# Antibody Fv edits against a Flavobacteriaceae HTH cro/C1-type protein

The target is an HTH cro/C1-type domain-containing protein from unclassified Flavobacteriaceae.

Target sequence: MMSIHSRIEYIILQEKLSIAAFERQIGVGRNSLSTSLRKQSAISHEVITKIFEHFPRYSLDWILFGNKNPEDIEIEKLSAEIVSIIKQWRDLGAKNI

Starting Fv, numbered sequentially along each chain: VH: EVQLVESGAEVVKPGASVKMSCKASGYTFDDYDIHWIKQTPGQGLEWIGAIYEDDGETSYTQKFKVKATLTSDKSSSTAYMQLSSLTSEDSAVYFCARDVFTLLKVMDYWGQGTSVTVSS VL: DIVMTQSPASLTVSLGQRATISCRASKSTGGDDDIGIHWYQQRPGQPPKLLIYLQEVRASGVPARFNGSGSGTDFTLNIHPVEEEDAATYYCQHPGTDPLTFGSGTKLEIK

In silico complex, binder last:
């Protein structure tokens, strides 16, 4: 099973960033994530939260637990739900105005 | 552009030491790890070890732990490898390579290689 | 140590045809870090060049005729259609923990 550390490096790879650039983008200290990834030490919930906040297309369930694919099912499902919600809001707003 | 430029070829006698360099340009040197790889005819590619940017630690394949010493100089963006107590089995081409990720071990750019010839 | 076995050791393919190179790991890439394998191309007199990483992702600037696939312990590099500049030795790499290991190489020649 892929570790949380390898899943985080997968995200960094998909975003086409160096680890250092990724640290800067999510707002963590230089080398703090790099050292944790290399040594496979604990990743704090604060760091995981910052990753999800900046790159929400990756499933939090996948990041934390490695369930399913990183984005194929979750992103497609979420995108369809978001589109449906937006259409419902527009339809309600149009009738109320 | 990303470049790794290695020092020139070495012809040395058995028992000597050699120190080769790998000068990086076109990227932030401190953001990436440097790996060293040995290439010989017939044995292909052998990983020697790496020097990690985050804390300066080194890691070596067991057979190279005594043979090789990896260092770096951040101010000159240069990594070094010293080989000691050379024998004819150390005659090879030695590459440095940049590692994009610390766990994925993807070496995306390689130096041109330093040829070492140990002559009897 | 993980042993990477490549086959064939050498391969001669006609221009425009398909070249298939196999790489087998002595252990799956499972464990704690099941990352997949990488492929490198080395033309004569040049250093290795990253070709494919994570078994199937092409490196920047690598043409679509290069395709990687595989699972578990068995991985394949396909080149179709083969072109003159593809004459090289190809190496697979297991990215596992110490030491990193490379396949023995497959020399591709174009006739």
């Amino acid at each position: 099973m892929m570790s949380i550390h390898s899943r985080i490096e997968y995200i960094i790879l998909q975003e086409k960033l160096s680890i250092a650039a990724f640290e800067r983008q999510i707002g963590v200290g230089r080398n703090s994530l790099s050292t944790s990834l290399r040594k496979q030490s604990a990743i704090s919930h604060e760091v995981i939260t910052k990753i999800f906040e900046h790159f929400p297309r990756y499933s939090l369930d996948w990041i934390l637990f490695g369930n399913k694919n990183p984005e194929d099912i979750e992103i497609e499902k979420l995108s369809a739900e978001i589109v449906s919600i937006i259409k419902q809001w527009r339809d309600l707003g149009a009738k109320n105005i | 552009e990303v470049q790794l430029v290695e020092s020139g070829a070495e012809v040395v006698k058995p028992g000597a030491s050699v120190k080769m360099s790998c000068k990086a340009s076109g990227y932030t040197f401190d953001d990436y790890d440097i790996h060293w790889i040995k290439q010989t005819p017939g044995q292909g590619l052998e990983w020697i070890g790496a020097i990690y940017e985050d804390d300066g630690e080194t890691s070596y394949t067991q057979k190279f732990k005594v043979k090789a010493t990896l260092t770096s100089d951040k101010s000159s963006s240069t990594a070094y490898m010293q080989l000691s107590s050379l024998t004819s089995e150390d005659s090879a081409v030695y590459f440095c390579a940049r590692d994009v990720f610390t766990l994925l071990k993807v070496m995306d750019y390689w130096g041109q290689g330093t040829s070492v010839t140990v002559s009897s | 140590d993980i042993v990477m076995t490549q086959s064939p050791a050498s391969l001669t393919v006609s221009l425009g045809q398909r070249a298939t190179i196999s790489c087998r790991a002595s252990k799956s890439t499972g464990g704690d870090d099941d990352i997949g394998i990488h492929w490198y191309q080395q033309r004569p007199g040049q250093p290795p060049k990253l070709l494919i990483y994570l078994q199937e992702v092409r490196a920047s600037g690598v043409p679509a005729r290069f395709n990687g696939s595989g699972s578990g312990t068995d991985f394949t590099l396909n080149i179709h259609p083969v072109e003159e500049e593809d004459a090289a030795t190809y190496y697979c790499q297991h990215p596992g923990t110490d030491p990193l290991t490379f396949g023995s190489g497959t020399k591709l020649e174009i006739k």

Nothing here is measured: all structures and effects on binding are a model's predictions.

1. Heavy-chain Tyr52Gln+Thr102His with light-chain Gly31Leu leaves predicted affinity about the same. Neither this mutant nor the starting Fv settles reliably on the target, so no contacts can be compared. The starting Fv remains the working design.

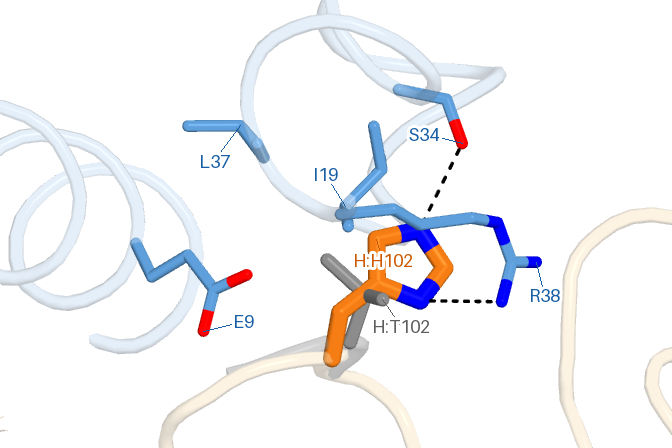
Heavy-chain Thr102His with target Glu9, Ile19 and Arg38; in all close-ups, old side chains are gray, new ones orange and target residues blue. In every panel, a dashed line is a polar contact in that particular model; the text follows the consensus of the predictions, so the two can differ.

2. Heavy-chain Tyr32Arg+Leu103Ile gives a poorer predicted binder. The edits add positive charge to CDR-H1 and move a side-chain branch in CDR-H3, but with the binding mode still uncertain, the decline has no structural explanation.

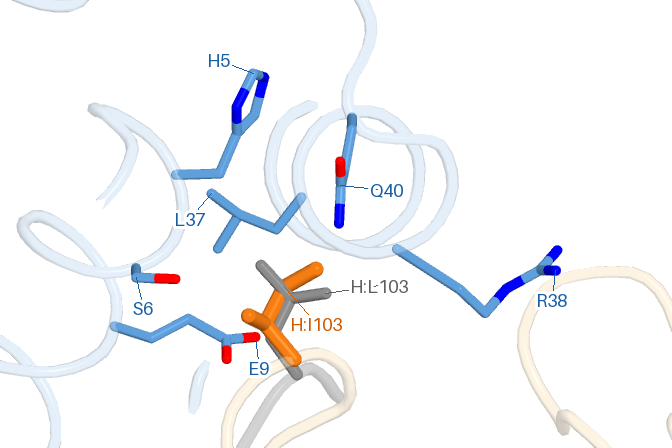
Heavy-chain Leu103Ile with target His5, Ser6, Glu9 and Leu37.

3. With heavy-chain Asp30Thr+Thr102Val, computed binding is essentially unchanged. Removing a charge from CDR-H1 and a hydroxyl from CDR-H3 does not produce a well-defined complex, and neither edit is kept.

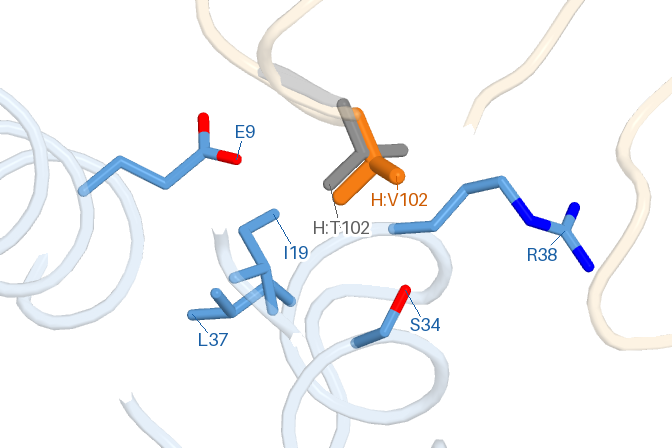
Heavy-chain Thr102Val with target Glu9, Ile19, Leu37 and Arg38.

4. Predicted affinity decreases with heavy-chain Asp54His+Glu57Ile and light-chain Asp33Ser. Every edit removes an acidic side chain, but the placement of the Fv is too uncertain to tie the loss to any contact.

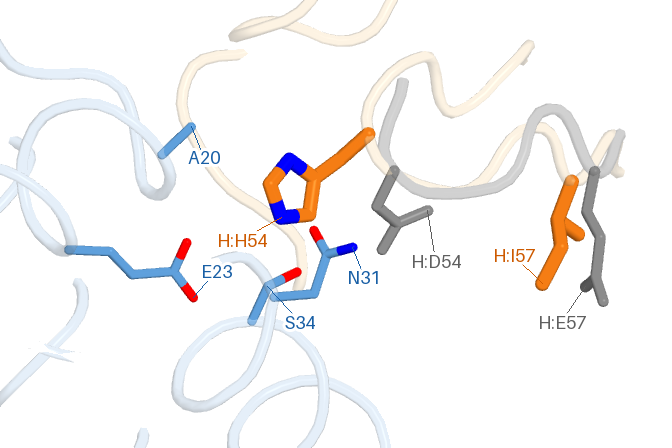
Heavy-chain Asp54His+Glu57Ile with target Ala20, Glu23, Asn31 and Ser34, the old binder superposed on the new pose.

5. Heavy-chain Thr102Val+Leu104Phe with light-chain Ile35Tyr makes a better predicted binder, which becomes the working design. A defined interface now appears. Heavy-chain Val102 rests against target Ile19, Leu37 and Arg38, heavy-chain Phe104 lies on target Ser6, Glu9 and Tyr10, and both backbones hydrogen-bond to Glu9. Light-chain Tyr35 hydrogen-bonds to target Gln40. Thr102Val did not help in mutant 3, so the new aromatic residues probably contribute, though their shares are unresolved.

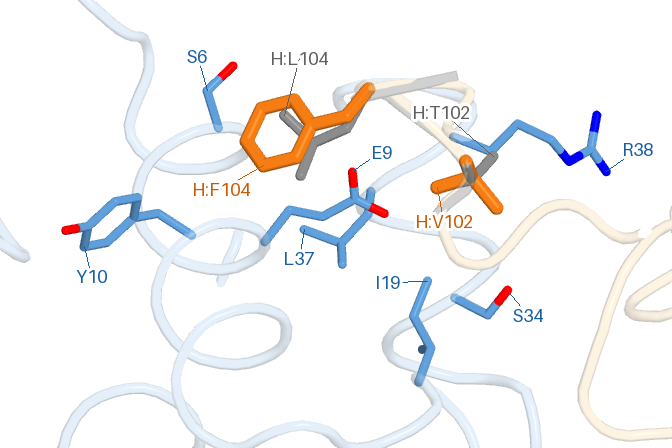
Heavy-chain Thr102Val+Leu104Phe with target Ser6, Glu9, Tyr10, Ile19, Leu37 and Arg38.

6. Computed binding goes down with heavy-chain Phe101Leu+Val102Ile. Leu101 keeps the ring's contacts with target Glu9, Ile12 and Leu13 and adds Ile19, while Ile102 additionally reaches target Ser34. However, heavy-chain Asp55 loses its salt bridge to target Lys39, and heavy-chain Leu103 leaves target Leu37. The reshaped loop may shift neighboring contacts, but neither edit can be singled out.

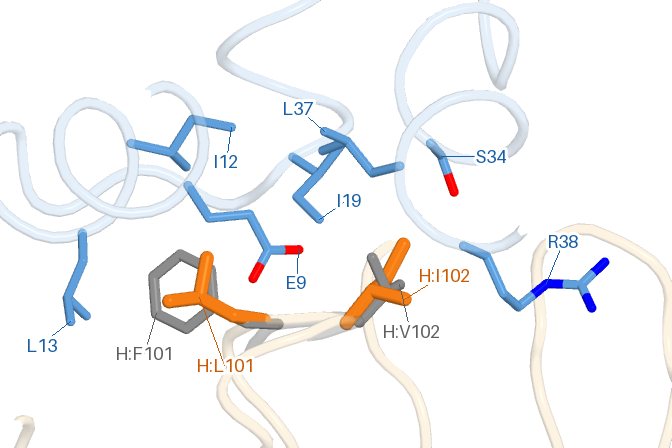
Heavy-chain Phe101Leu+Val102Ile with target Glu9, Ile12, Leu13, Ile19 and Ser34.

7. Heavy-chain Val102Ser with light-chain Tyr35Leu leaves computed binding about level. Heavy-chain Ser102 gives up packing against target Ile19 and Leu37, but keeps the backbone bond to Glu9 and hydrogen-bonds to Ser34, which may compensate. Light-chain Leu35 cannot hydrogen-bond to target Gln40 and only grazes Ser6, suggesting that this bond is dispensable. The working design stands.

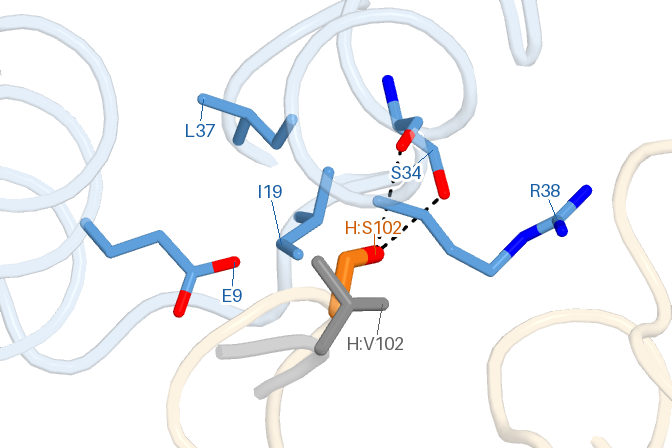
Heavy-chain Val102Ser with target Glu9, Ile19, Ser34, Leu37 and Arg38.

8. Heavy-chain Asp54Tyr with light-chain Tyr53Phe is a far poorer predicted binder, and the defined interface disappears. In the working design, heavy-chain Asp54 forms a salt bridge with target Arg38 and hydrogen-bonds to Asn31 and Ser34, while light-chain Tyr53, a framework residue, leans on target Leu13. Replacing a compact acid with a large neutral ring is the likelier cause, although the lost light-chain hydroxyl may also matter.

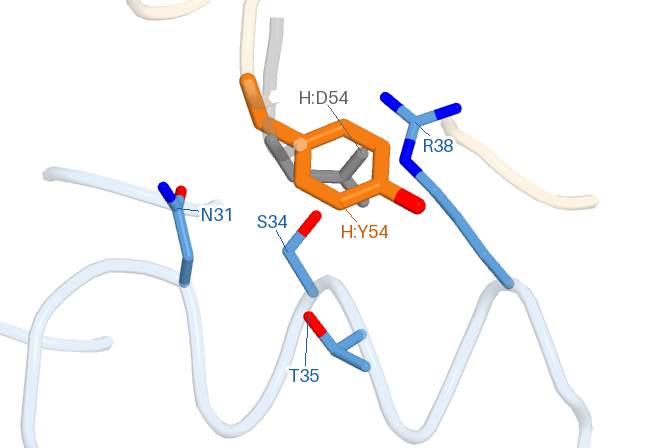
Heavy-chain Asp54Tyr with target Asn31, Ser34, Thr35 and Arg38.

9. Predicted affinity decreases with heavy-chain Phe104Val alone. The backbone hydrogen bond to target Glu9 survives, but packing against Ser6, Glu9 and Tyr10 is lost. Valine appears too short to cover this helical surface, which suits a broad ring.

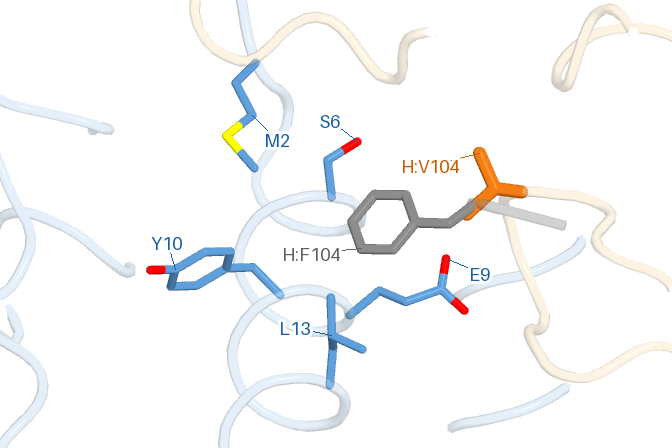
Heavy-chain Phe104Val with target Ser6, Glu9 and Tyr10.

10. Computed binding goes up with heavy-chain Phe101Gly, and the edit is kept. The ring had pressed against target Glu9, Ile12 and Leu13, whereas glycine only brushes Glu9 and Ile19. Heavy-chain Val100 now reaches target Leu13, while heavy-chain Asp54 loses its bond to target Ser34. Removing the side chain may relieve crowding or let CDR-H3 adopt a more favorable backbone shape.

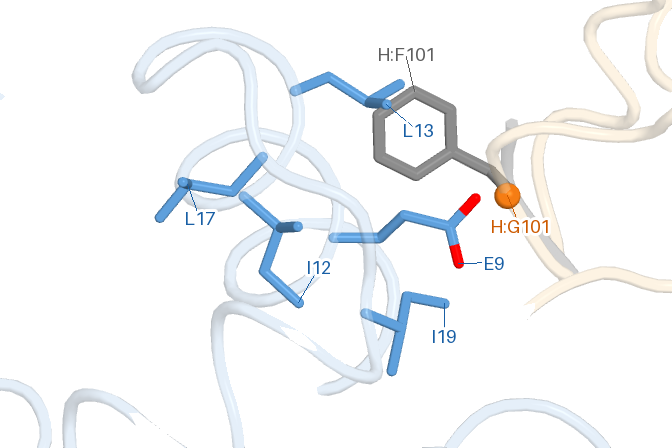
Heavy-chain Phe101Gly with target Glu9, Ile12, Leu13 and Ile19.

11. Predicted affinity decreases sharply with heavy-chain Tyr32Arg+Asp55Phe+Gly101Asn. Phe55 lies against target Thr35 and Arg38 but cannot replace the salt bridges from Asp55 to Arg38 and Lys39. Arg32 touches target Ser18 as tyrosine did, and Asn101 gains hydrogen bonds to target Glu9. Heavy-chain Asp31 loses its salt bridge to target Arg24, though heavy-chain Asp33 gains one to Arg38. Lost charge pairing and renewed bulk at heavy-chain 101 are both plausible causes.

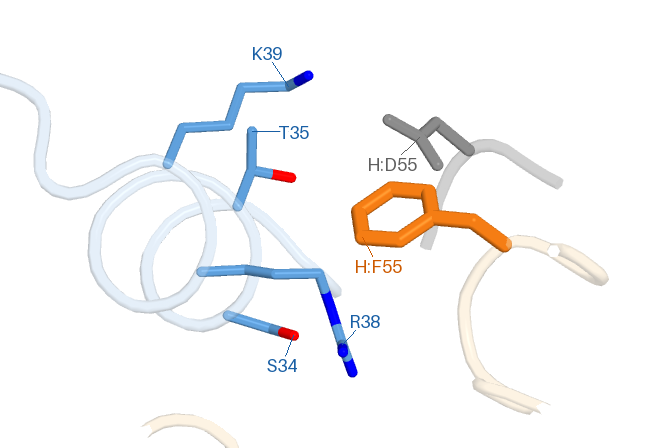
Heavy-chain Asp55Phe with target Thr35, Arg38 and Lys39.

12. Heavy-chain Asp30Thr with light-chain Val57Thr yields a better predicted binder and a new working design. Heavy-chain Thr30 retains the backbone hydrogen bond to target Arg30 and adds a side-chain bond. Light-chain Val57 had only skimmed target Gln14 and Lys16; threonine, similar in shape, hydrogen-bonds to Gln14, and the backbone of light-chain Arg58 now bonds to Lys16. Either hydroxyl could account for the gain. Asp30Thr brought no benefit in mutant 3, perhaps because that Fv lacked a settled interface.

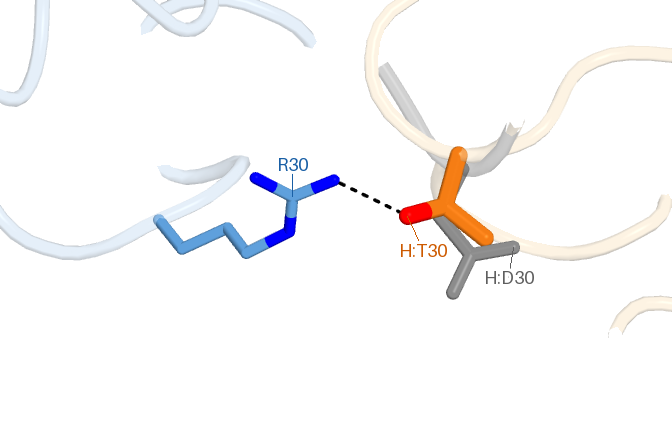
Heavy-chain Asp30Thr with target Arg30.

13. With light-chain Leu54Gly, computed binding goes down. This CDR-L2 leucine covers target Tyr10 and Leu13, and glycine makes no lasting contact. Heavy-chain Phe104 also loses target Tyr10, and light-chain Tyr53 stops packing against Leu13, so the leucine seems to support a hydrophobic cluster shared by both chains.

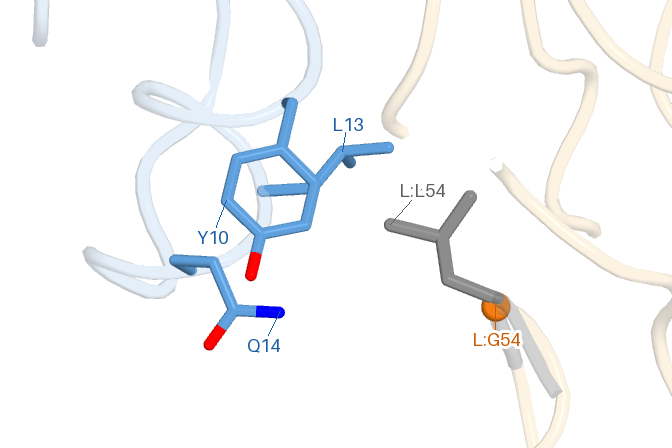
Light-chain Leu54Gly with target Tyr10, Leu13 and Gln14.

14. Predicted affinity increases greatly with heavy-chain Asp99Ala+Val100Thr, and both edits are carried forward. Local contacts do not explain the gain: neither Asp99 nor Ala99 steadily touches the target, and Thr100 meets target Leu13 as valine did. Farther away, heavy-chain Asp54 gains hydrogen bonds to target Asn31 and Ser34 while losing one to Thr35. Changing the base of CDR-H3 may seat the Fv better, or remove a poorly satisfied charge.

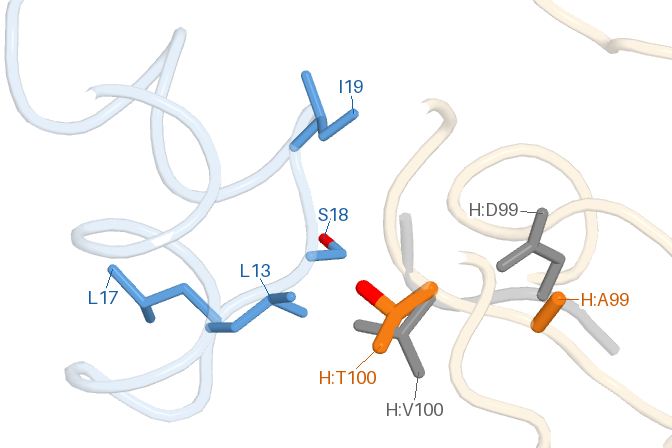
Heavy-chain Asp99Ala+Val100Thr with target Leu13, Leu17, Ser18 and Ile19.

15. Heavy-chain Gly101Asp with light-chain Leu54Phe is a much poorer predicted binder. Heavy-chain Asp101 places a negative charge beside target Glu9, while light-chain Phe54 covers target Tyr10 and Leu13 as leucine did. Heavy-chain Thr100 loses target Leu13, and heavy-chain Asp54 loses its backbone bond to target Asn31. Repulsion and crowding at heavy-chain 101 are the likeliest explanation, although a cost from the larger light-chain ring cannot be excluded.

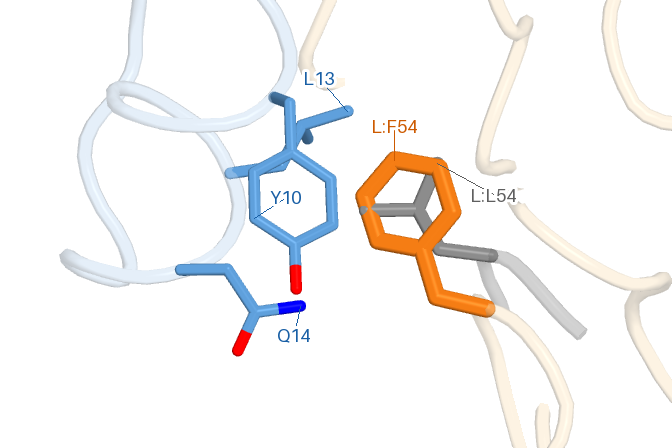
Light-chain Leu54Phe with target Tyr10, Leu13 and Gln14.

16. Computed binding goes down with heavy-chain Asp55Trp+Glu57Gln. Both CDR-H2 acids had formed salt bridges with target Arg38 and Lys39. Trp55 merely rests against Arg38, and Gln57 makes no persistent contact. As in mutant 11, aromatic packing appears a poor substitute for charge pairing at this basic patch.

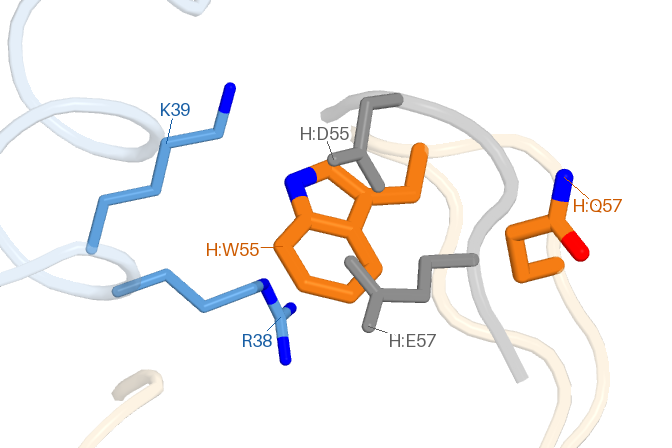
Heavy-chain Asp55Trp+Glu57Gln with target Arg38 and Lys39.

The best design is mutant 14, a far better predicted binder than the starting Fv, with a confidently modelled interface. It carries heavy-chain Asp30Thr+Asp99Ala+Val100Thr+Phe101Gly+Thr102Val+Leu104Phe and light-chain Ile35Tyr+Val57Thr.

Final sequences: VH: EVQLVESGAEVVKPGASVKMSCKASGYTFTDYDIHWIKQTPGQGLEWIGAIYEDDGETSYTQKFKVKATLTSDKSSSTAYMQLSSLTSEDSAVYFCARATGVLFKVMDYWGQGTSVTVSS VL: DIVMTQSPASLTVSLGQRATISCRASKSTGGDDDYGIHWYQQRPGQPPKLLIYLQETRASGVPARFNGSGSGTDFTLNIHPVEEEDAATYYCQHPGTDPLTFGSGTKLEIK

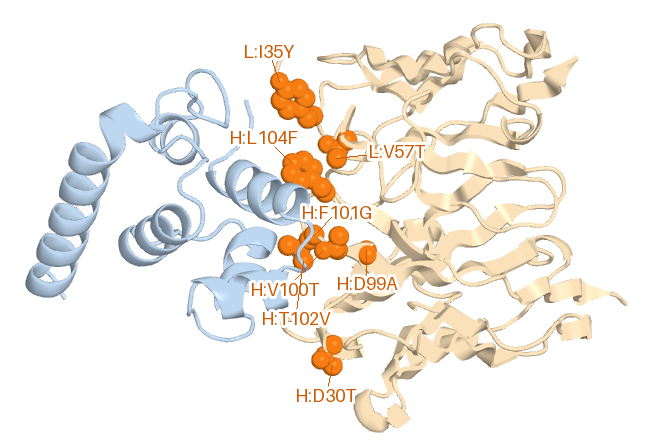
The final complex, with the target pale blue, the binder pale orange and side chains that differ from the start as orange spheres.

The predictions favor a binder that covers the target's Glu9–Leu13 helical face and meets its basic residues with acids. On the helix, the backbone of heavy-chain 102–104 hydrogen-bonds to target Glu9, while heavy-chain Phe104 and light-chain Tyr53 and Leu54 cluster around target Tyr10 and Leu13. Single edits support a large ring at heavy-chain 104, a hydrophobic side chain at light-chain 54 and glycine at heavy-chain 101. Small residues, valine or serine, appear to suit heavy-chain 102, and the Ala99/Thr100 pair is favored at the loop's base.

On the basic side, heavy-chain Asp54, Asp55 and Glu57 engage the target's Arg38/Lys39 patch, and heavy-chain Asp31 pairs with target Arg24 and Arg30. Threonines at heavy-chain 30 and light-chain 57, favored together, add peripheral hydrogen bonds to target Arg30 and Gln14.

The predictions argue against shrinking heavy-chain Phe104 or light-chain Leu54. With less certainty, since these edits came in combinations, they also disfavor replacing the CDR-H2 acids with neutral or aromatic residues and placing a negative charge at heavy-chain 101, beside target Glu9.